The starting design is a 66-residue minibinder whose two helices, joined by a loop, lie across the strands of its target, a minor tail protein.

Target sequence: MGASLYPPPTQGVETTSSGFTIADSTQFSLSSFSARRFNGVVSFQVFLSVLKTISAGSTAPYNLPDVTVGTLPAGWRPSMTQTAIFSTGYADGEADVRSDGTIVLRTTNTYSLRNATDGSGGVADNIILSCTFVQ

Starting binder: HHEYQQQEYFQFIFEATDQQFRQFYKNYKNKNKKGKKKFGRKIRKRFRRQFLRLLRLLLQAQQQQQ

In silico complex, binder last:
Amino acid sequence: MGASLYPPPTQGVETTSSGFTIADSTQFSLSSFSARRFNGVVSFQVFLSVLKTISAGSTAPYNLPDVTVGTLPAGWRPSMTQTAIFSTGYADGEADVRSDGTIVLRTTNTYSLRNATDGSGGVADNIILSCTFVQ
Amino acid sequence: HHEYQQQEYFQFIFEATDQQFRQFYKNYKNKNKKGKKKFGRKIRKRFRRQFLRLLRLLLQAQQQQQ
């Protein structure tokens, strides 16, 4: 059994797992956050739990309302709005990561973000959301 | 400038994209056993698009230097 001869760079790579804040703790809870930065290139991933159902629109184009999920820590934000990827395993789409660090869910494939305990049926959704960007 | 760090940027971005994709697929696999191929293609396409966009930015930065 051999080890990799070409690991990813570790020198000059900064990491954090703290400083992400939830916008509305009645709608989301933070399951985990991690980020890495290499010379102004940031990569992050956040897992959230959906605490209250957020319904997709009933008329075309069936988008979610704009939903702010949270804010990246200072120093880990882009200089201009970036497009992040998110998924619950049922709903998937894109989100904005704004220069003030706020993350806003924008589009879905017409599926709601669900929580079974609020009477919507099914299991509570988790959101995985990530982006890699140049600051 | 950026030319002496291009290989390191590529390695960082590639690993980051690959790790993120693996986590998305793992999360999907655990929740939805039907339609795994269709979901995997859609998510892979999103991550490929992100990766290619980042490569274009690196190439543009290099061209702007010379």
């Amino acid at each position: 059994m051999g080890a990799s001869l070409y690991p990813p760079p570790t020198q000059g790579v900064e990491t954090t797992s703290s400083g992400f804040t939830i916008a509305d703790s009645t709608q989301f809870s933070l399951s985990s956050f991690s980020a890495r930065r290499f010379n102004g290139v940031v990569s992050f991933q956040v897992f959230l739990s959906v605490l209250k159902t957020i319904s997709a629109g009933s008329t075309a184009p069936y988008n979610l309302p704009d939903v702010t999920v949270g804010t990246l820590p200072a120093g880990w934000r882009p200089s201009m709005t970036q497009t992040a990827i998110f998924s619950t395993g049922y709903a998937d789409g894109e989100a904005d990561v704004r220069s003030d660090g706020t993350i806003v869910l924008r589009t879905t494939n017409t599926y709601s973000l669900r929580n079974a305990t609020d009477g919507s049926g099914g299991v509570a959704d988790n959101i995985i959301l990530s982006c890699t960007f140049v600051q | 400038h950026h030319e002496y760090q291009q290989q390191e940027y590529f390695q960082f971005i590639f690993e980051a994209t690959d790790q993120q994709f693996r986590q998305f697929y793992k999360n999907y696999k655990n929740k939805n056993k039907k339609g795994k191929k269709k979901f995997g293609r859609k998510i892979r396409k999103r991550f490929r698009r992100q990766f290619l966009r980042l490569l274009r930015l690196l190439l543009q930065a290099q061209q702007q230097q010379q």

All structures here are computed, and every effect on binding is judged from those models rather than measured.

On the binder's first helix, Phe12 nestles among target residues including Val13, Phe38 and Val41, while Phe24 covers the target's Ile85 to Ser87 and Ile128 to Ser130. On the second helix, Arg46 and Arg49 meet an acidic patch formed by target Asp92 and Glu94. Each candidate is made from, and compared with, the best design so far, called the parent.

Is predicted binding worse or better with Q20N and A61K? Neither; it is about unchanged, and the parent stays. The shorter amide of binder Asn20 keeps a hydrogen bond to target Ser43 and adds Gln45, but gives up bonds to Ser130, Thr132 and the Phe44 backbone. Binder Lys61 only grazes target Val134.

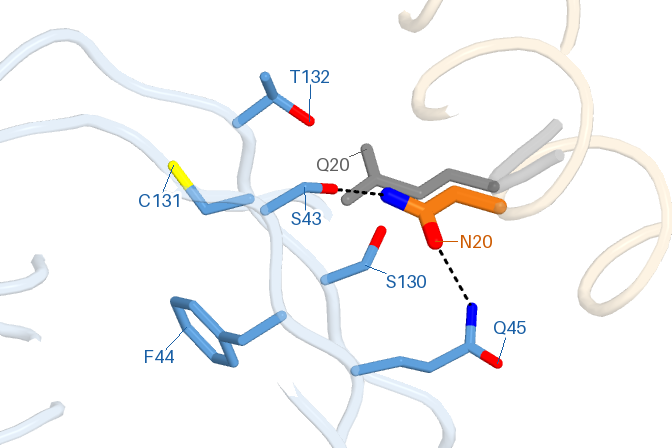
Q20N near target Ser43, Gln45 and Ser130, with the old side chain gray, the new one orange and target residues blue. Each close-up shows one of several predicted models, with close polar atoms joined by dashes; a bond that most other predictions lack is treated as absent in the text.

Is Q11E with F12M an improvement or a regression? A predicted regression. Binder Phe12 touches target Val13, Arg36 to Phe38, Val41 and Ser43, whereas methionine reaches only Phe38. A flexible chain probably fills this site less well than a broad ring, though binder Glu11 also loses a faint contact with target Pro7 and Pro9.

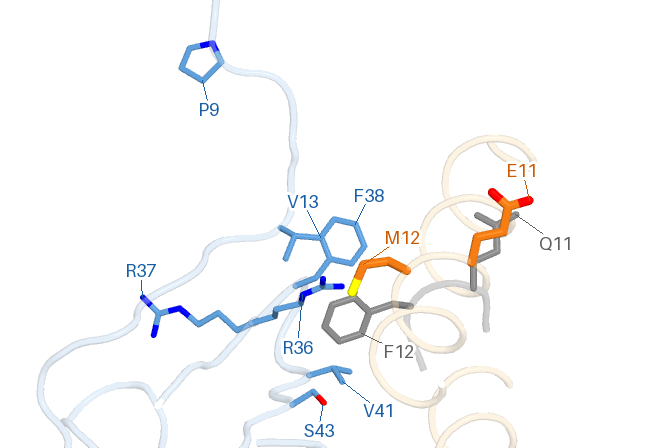
F12M and Q11E near target Pro9, Val13, Phe38 and Val41.

Could you check whether I43D with R46L makes a better binder? No, it is predicted to be far poorer, and cannot be placed reliably. Leucine cannot make binder Arg46's salt bridges to target Asp92 and Glu94, and binder Asp43 would bring a negative charge near that acidic patch. Either could be responsible.

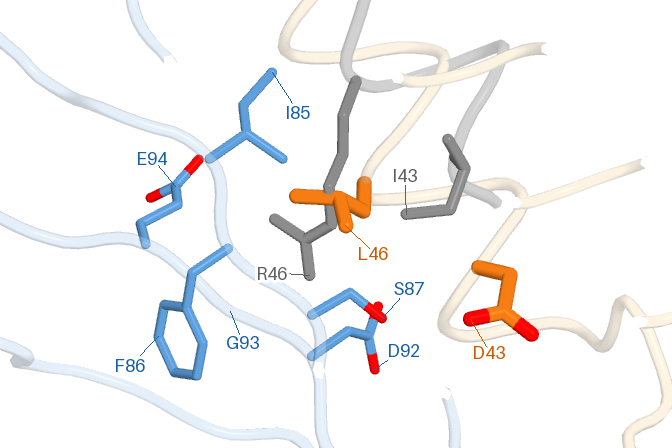
R46L and I43D laid onto the parent's pose, near target Ile85, Asp92 and Glu94.

Is the candidate with E8Q and I43K going to bind worse? Yes, far worse in the prediction, with no dependable pose. In the parent, Glu8 rests on target Phe38, and Ile43 brushes target Ser87 and Asp92. Lysine might seem suited to an acidic neighbour, so these modest contacts do not explain the loss.

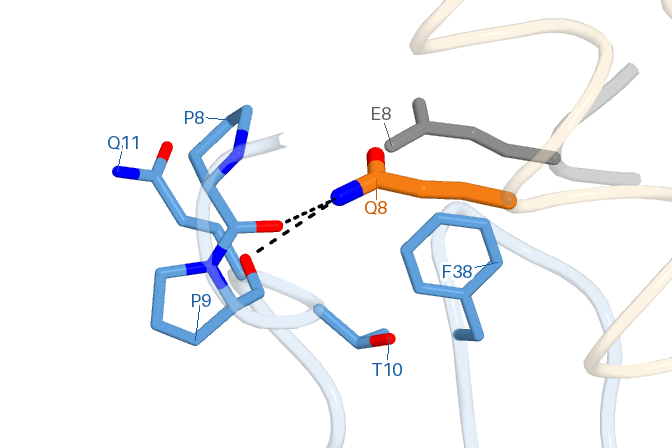
E8Q near target Pro8, Pro9 and Phe38.

Does binding get worse or better with E15Q, A16V and L54Y? Worse, as modelled. Neutral binder Gln15 loses the salt bridge to target Arg36, while binder Val16 presses more closely on target Ser43. The bulkier binder Tyr54 trades target Thr132 and Phe133 for Val41 and Val134. The lost charge pair is one plausible cause.

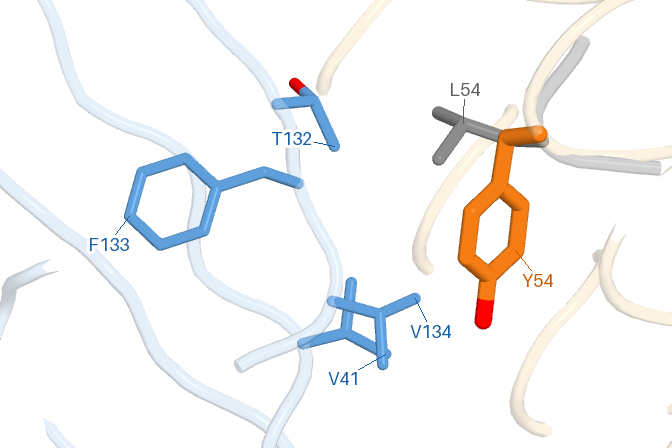
L54Y near target Val41, Thr132, Phe133 and Val134.

Do I43W and R46S amount to an improvement or a regression? A large predicted regression, leaving the binder's placement uncertain. Serine has neither the reach nor the charge that binder Arg46 offers target Asp92 and Glu94, and tryptophan may crowd the space where binder Ile43 sits.

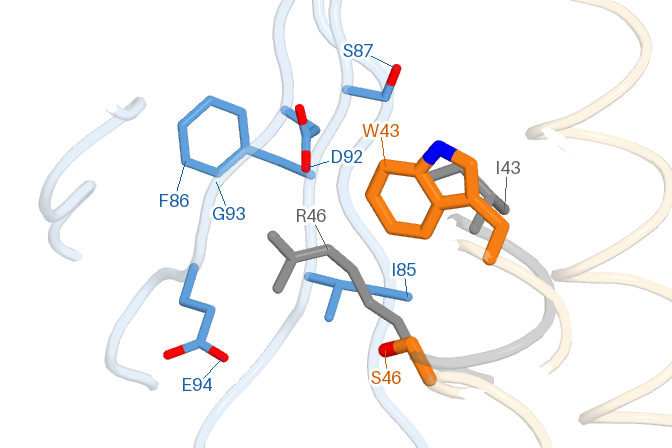
R46S and I43W near target Ile85, Ser87, Asp92 and Glu94.

Would you expect F12Q with F47L to bind better than the parent? No, the prediction is far poorer, with no trustworthy pose. Polar glutamine replaces the ring lying against target Phe38 and Val41, and leucine shrinks the side chain meeting target Ile85. Losing nonpolar contact on both helices probably costs too much.

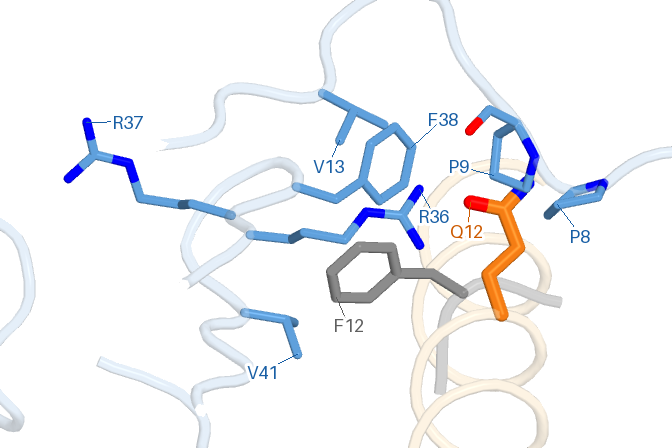
F12Q laid onto the parent's pose, near target Val13, Phe38 and Val41.

Will the candidate with Y9N and K42R bind worse? No, it is predicted to bind better, and it becomes the parent. Binder Asn9 gives up tyrosine's packing against target Phe38 and Val41 but still hydrogen-bonds to Asn39. Binder Arg42 forms a salt bridge with target Asp92, which lysine hardly reached. Elsewhere, binder Gln11 and Phe14 gain contacts with the target's N-terminus. Either substitution may supply the benefit.

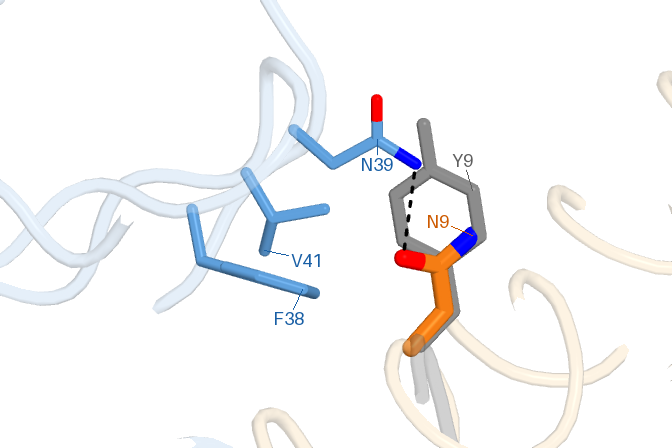
Y9N near target Phe38, Asn39 and Val41.

Is binding worse or better with Q11H and R46V? Far worse, by prediction. Binder Val46 still touches target Ile85 but loses the salt bridges to Asp92 and Glu94, suggesting that nonpolar contact alone is insufficient here. Binder His11 also shifts a hydrogen bond from target Ser4 to the Pro7 backbone, and binder Phe14 leaves the target's N-terminus.

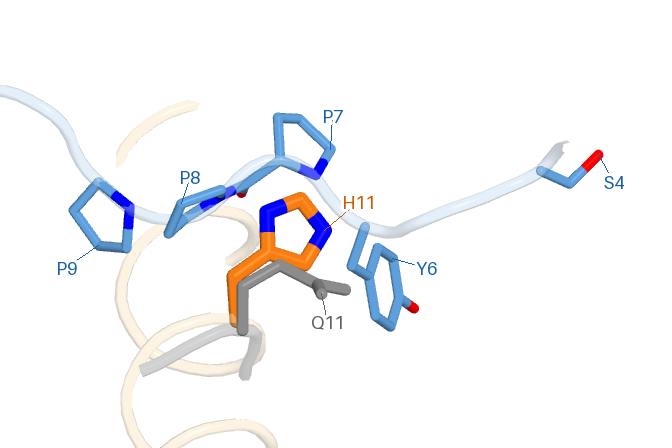
Q11H near target Ser4, Tyr6 and Pro7.

Are E8K, F14V and N27D together an improvement or a regression? Neither; predicted binding is on par, so the parent stays. Despite their changed charges, binder Lys8 and Asp27 still lean on target Phe38 and Ile128, respectively. Binder Val14 lets go of the target's N-terminus, perhaps offset by gains such as a hydrogen bond from binder Gln19 to target Arg36.

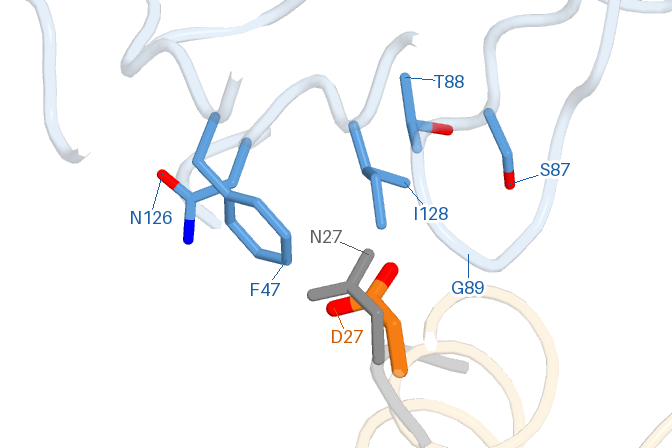
N27D near target Phe47, Asn126 and Ile128.

Is the version with F14R, Q20N and Y25V a better binder than the parent? Yes, in the prediction, and all three carry forward. Binder Arg14 leaves the target's first residues and skims Tyr6, binder Asn20 again bonds to target Ser43 and Gln45, and binder position 25 has no lasting contact before or after. The binder's loop gains a backbone-to-backbone hydrogen bond from Lys29 to target Gly89. Since Q20N appeared earlier without a gain, better seating of the loop may be what helps.

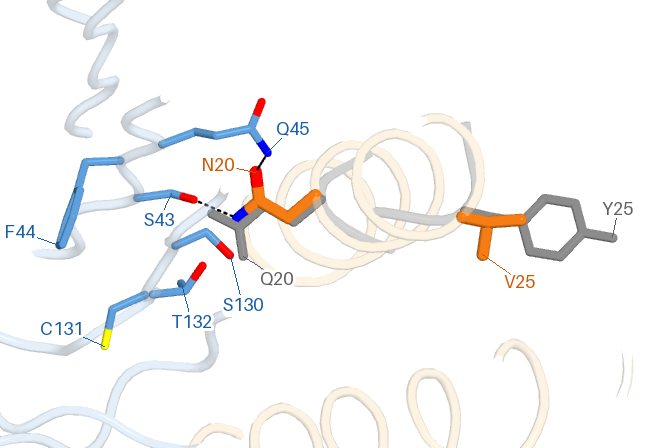
Q20N and Y25V, shown with target Ser43, Gln45 and Ser130.

Are Q23V and Y28A going to weaken binding? No, computed binding improves, making this the new parent. Binder Gln23 lay against only target Gln45, while valine also meets Phe47 and Ile128, nonpolar partners that suit its branched hydrocarbon side chain. Binder position 28 remains at the fringe of target Gly89, and binder Arg42 gains a hydrogen bond to the target's Tyr90 backbone. Valine offers a plausible explanation, though it is not tested alone.

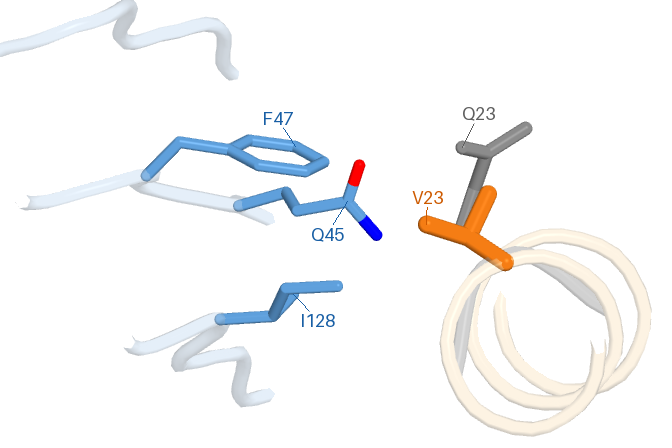
Q23V near target Gln45, Phe47 and Ile128.

Do I43Q and L55I make binding worse or better? Far worse, as predicted, with no reliable placement. In this parent, Ile43 rests against target Asp92, while binder Leu55 makes no regular target contact. That points toward binder position 43, although a β-branched isoleucine could also unsettle the helix.

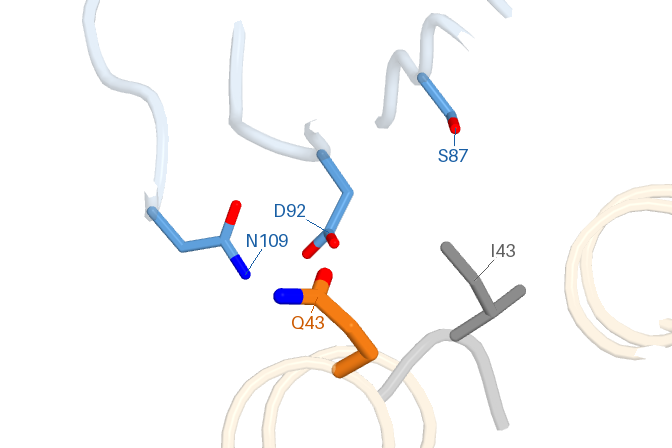
I43Q laid onto the parent's pose, near target Ser87, Asp92 and Asn109.

Is F24I with L57A a step forward or back? Neither; it is modelled as on par and is not kept. Binder Ile24 retains only target Ser87 and Ile128 from the ring's wide footprint, while binder Ala57 settles against target Val134. New hydrogen bonds, from binder Asn20 to target Thr132 and binder Gln50 to the target's Thr83 backbone, may compensate.

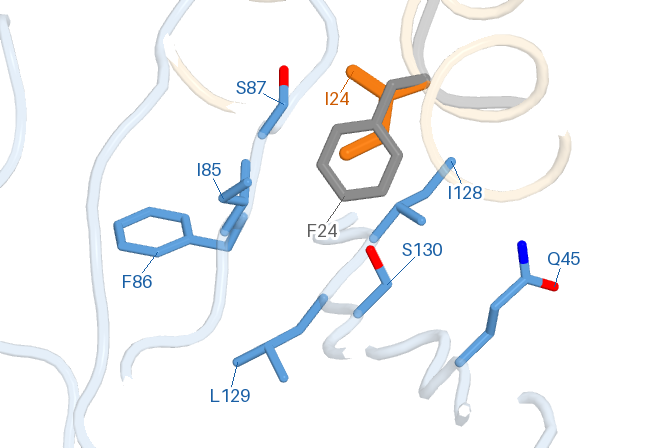
F24I near target Ile85, Ser87, Ile128 and Ser130.

Can you tell whether N30D with I43Q gives a better binder? It gives a poorer one, according to the prediction. Binder position 30 stays marginal to target Gly89 and Tyr90, while binder Gln43 keeps its contact with target Asp92 and even adds a hydrogen bond. The contacts leave this decline unexplained.

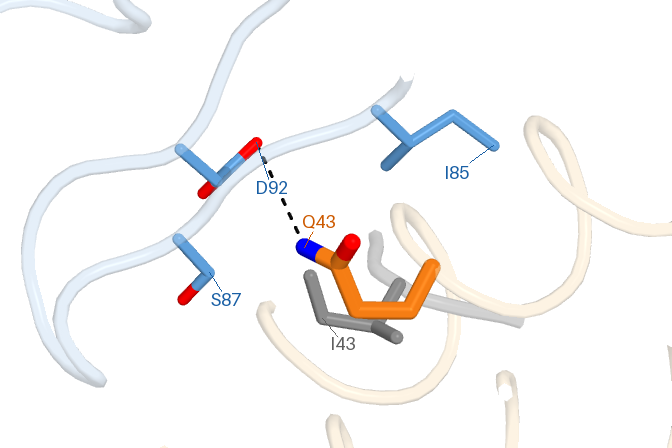
I43Q near target Ile85, Ser87 and Asp92.

Will Y4Q, I43Q and L58A together bind worse? Yes, far worse in the model. Binder Gln4 loses tyrosine's contact with target Tyr6, and binder Ala58 merely brushes target Val41 and Val134. Binder Gln43 hydrogen-bonds to target Asp92, but binder Lys29, Phe39 and Arg42 lose contacts with target Gly89 or Tyr90. The new bond apparently cannot make up for the looser fit.

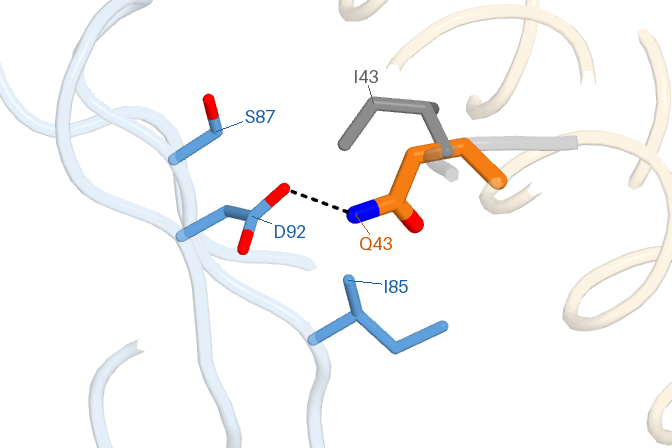
I43Q with target Ile85, Ser87 and Asp92 alongside.

Is binding worse or better with F10E and L54A? Neither; it is expected to be about the same, and the parent stays. Binder position 10 has no steady partner either way. Binder Ala54 gives up most of leucine's contact with target Thr132 and Phe133, possibly balanced by binder Gln50 reaching target Thr83 and Cys131.

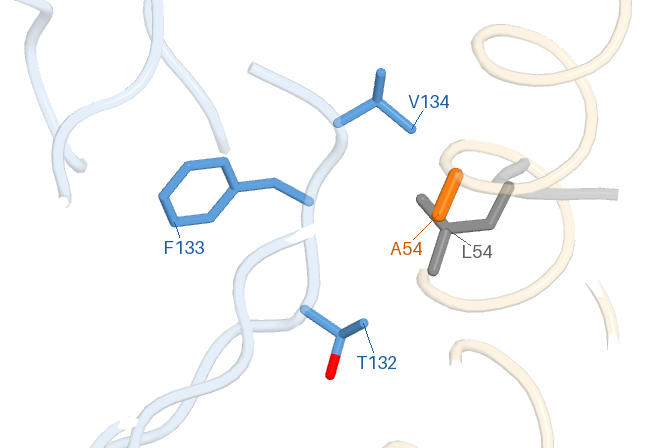
L54A near target Thr132, Phe133 and Val134.

The best design overall carries Y9N, F14R, Q20N, Q23V, Y25V, Y28A and K42R. Its interface is modelled with confidence, and it is predicted to bind far better than the start.

Final binder: HHEYQQQENFQFIREATDQNFRVFVKNAKNKNKKGKKKFGRRIRKRFRRQFLRLLRLLLQAQQQQQ

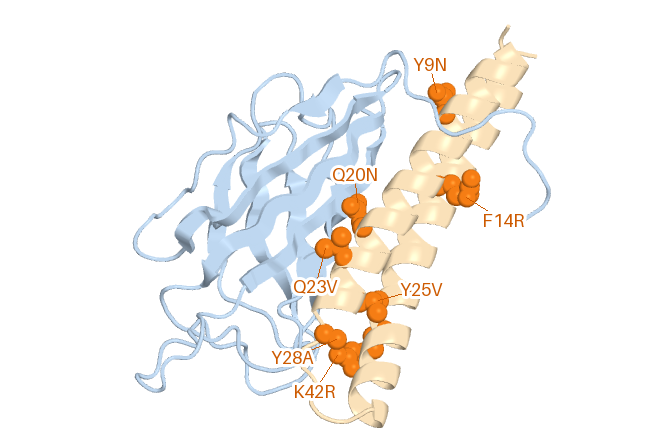
The whole final complex, with the target pale blue, the binder pale orange and side chains that differ from the start as orange spheres.

For this target, the predictions favor an aromatic ring at binder position 12, against target Val13, Phe38 and Val41, and a small nonpolar residue at binder position 23, against target Phe47 and Ile128. Amides at binder positions 9 and 20 suit target Asn39 and Ser43, and the binder's loop is best kept close to target Gly89. On the second helix, they favor arginines at 42 and 46 facing the target's acidic patch, with isoleucine at binder position 43. Binder positions 24 and 54 appear to tolerate smaller nonpolar side chains. Avoid replacing binder Phe12, stripping the charge from Arg46, or making Ile43 polar, charged or bulky: every candidate that does so is predicted to bind worse, although each also carries another substitution.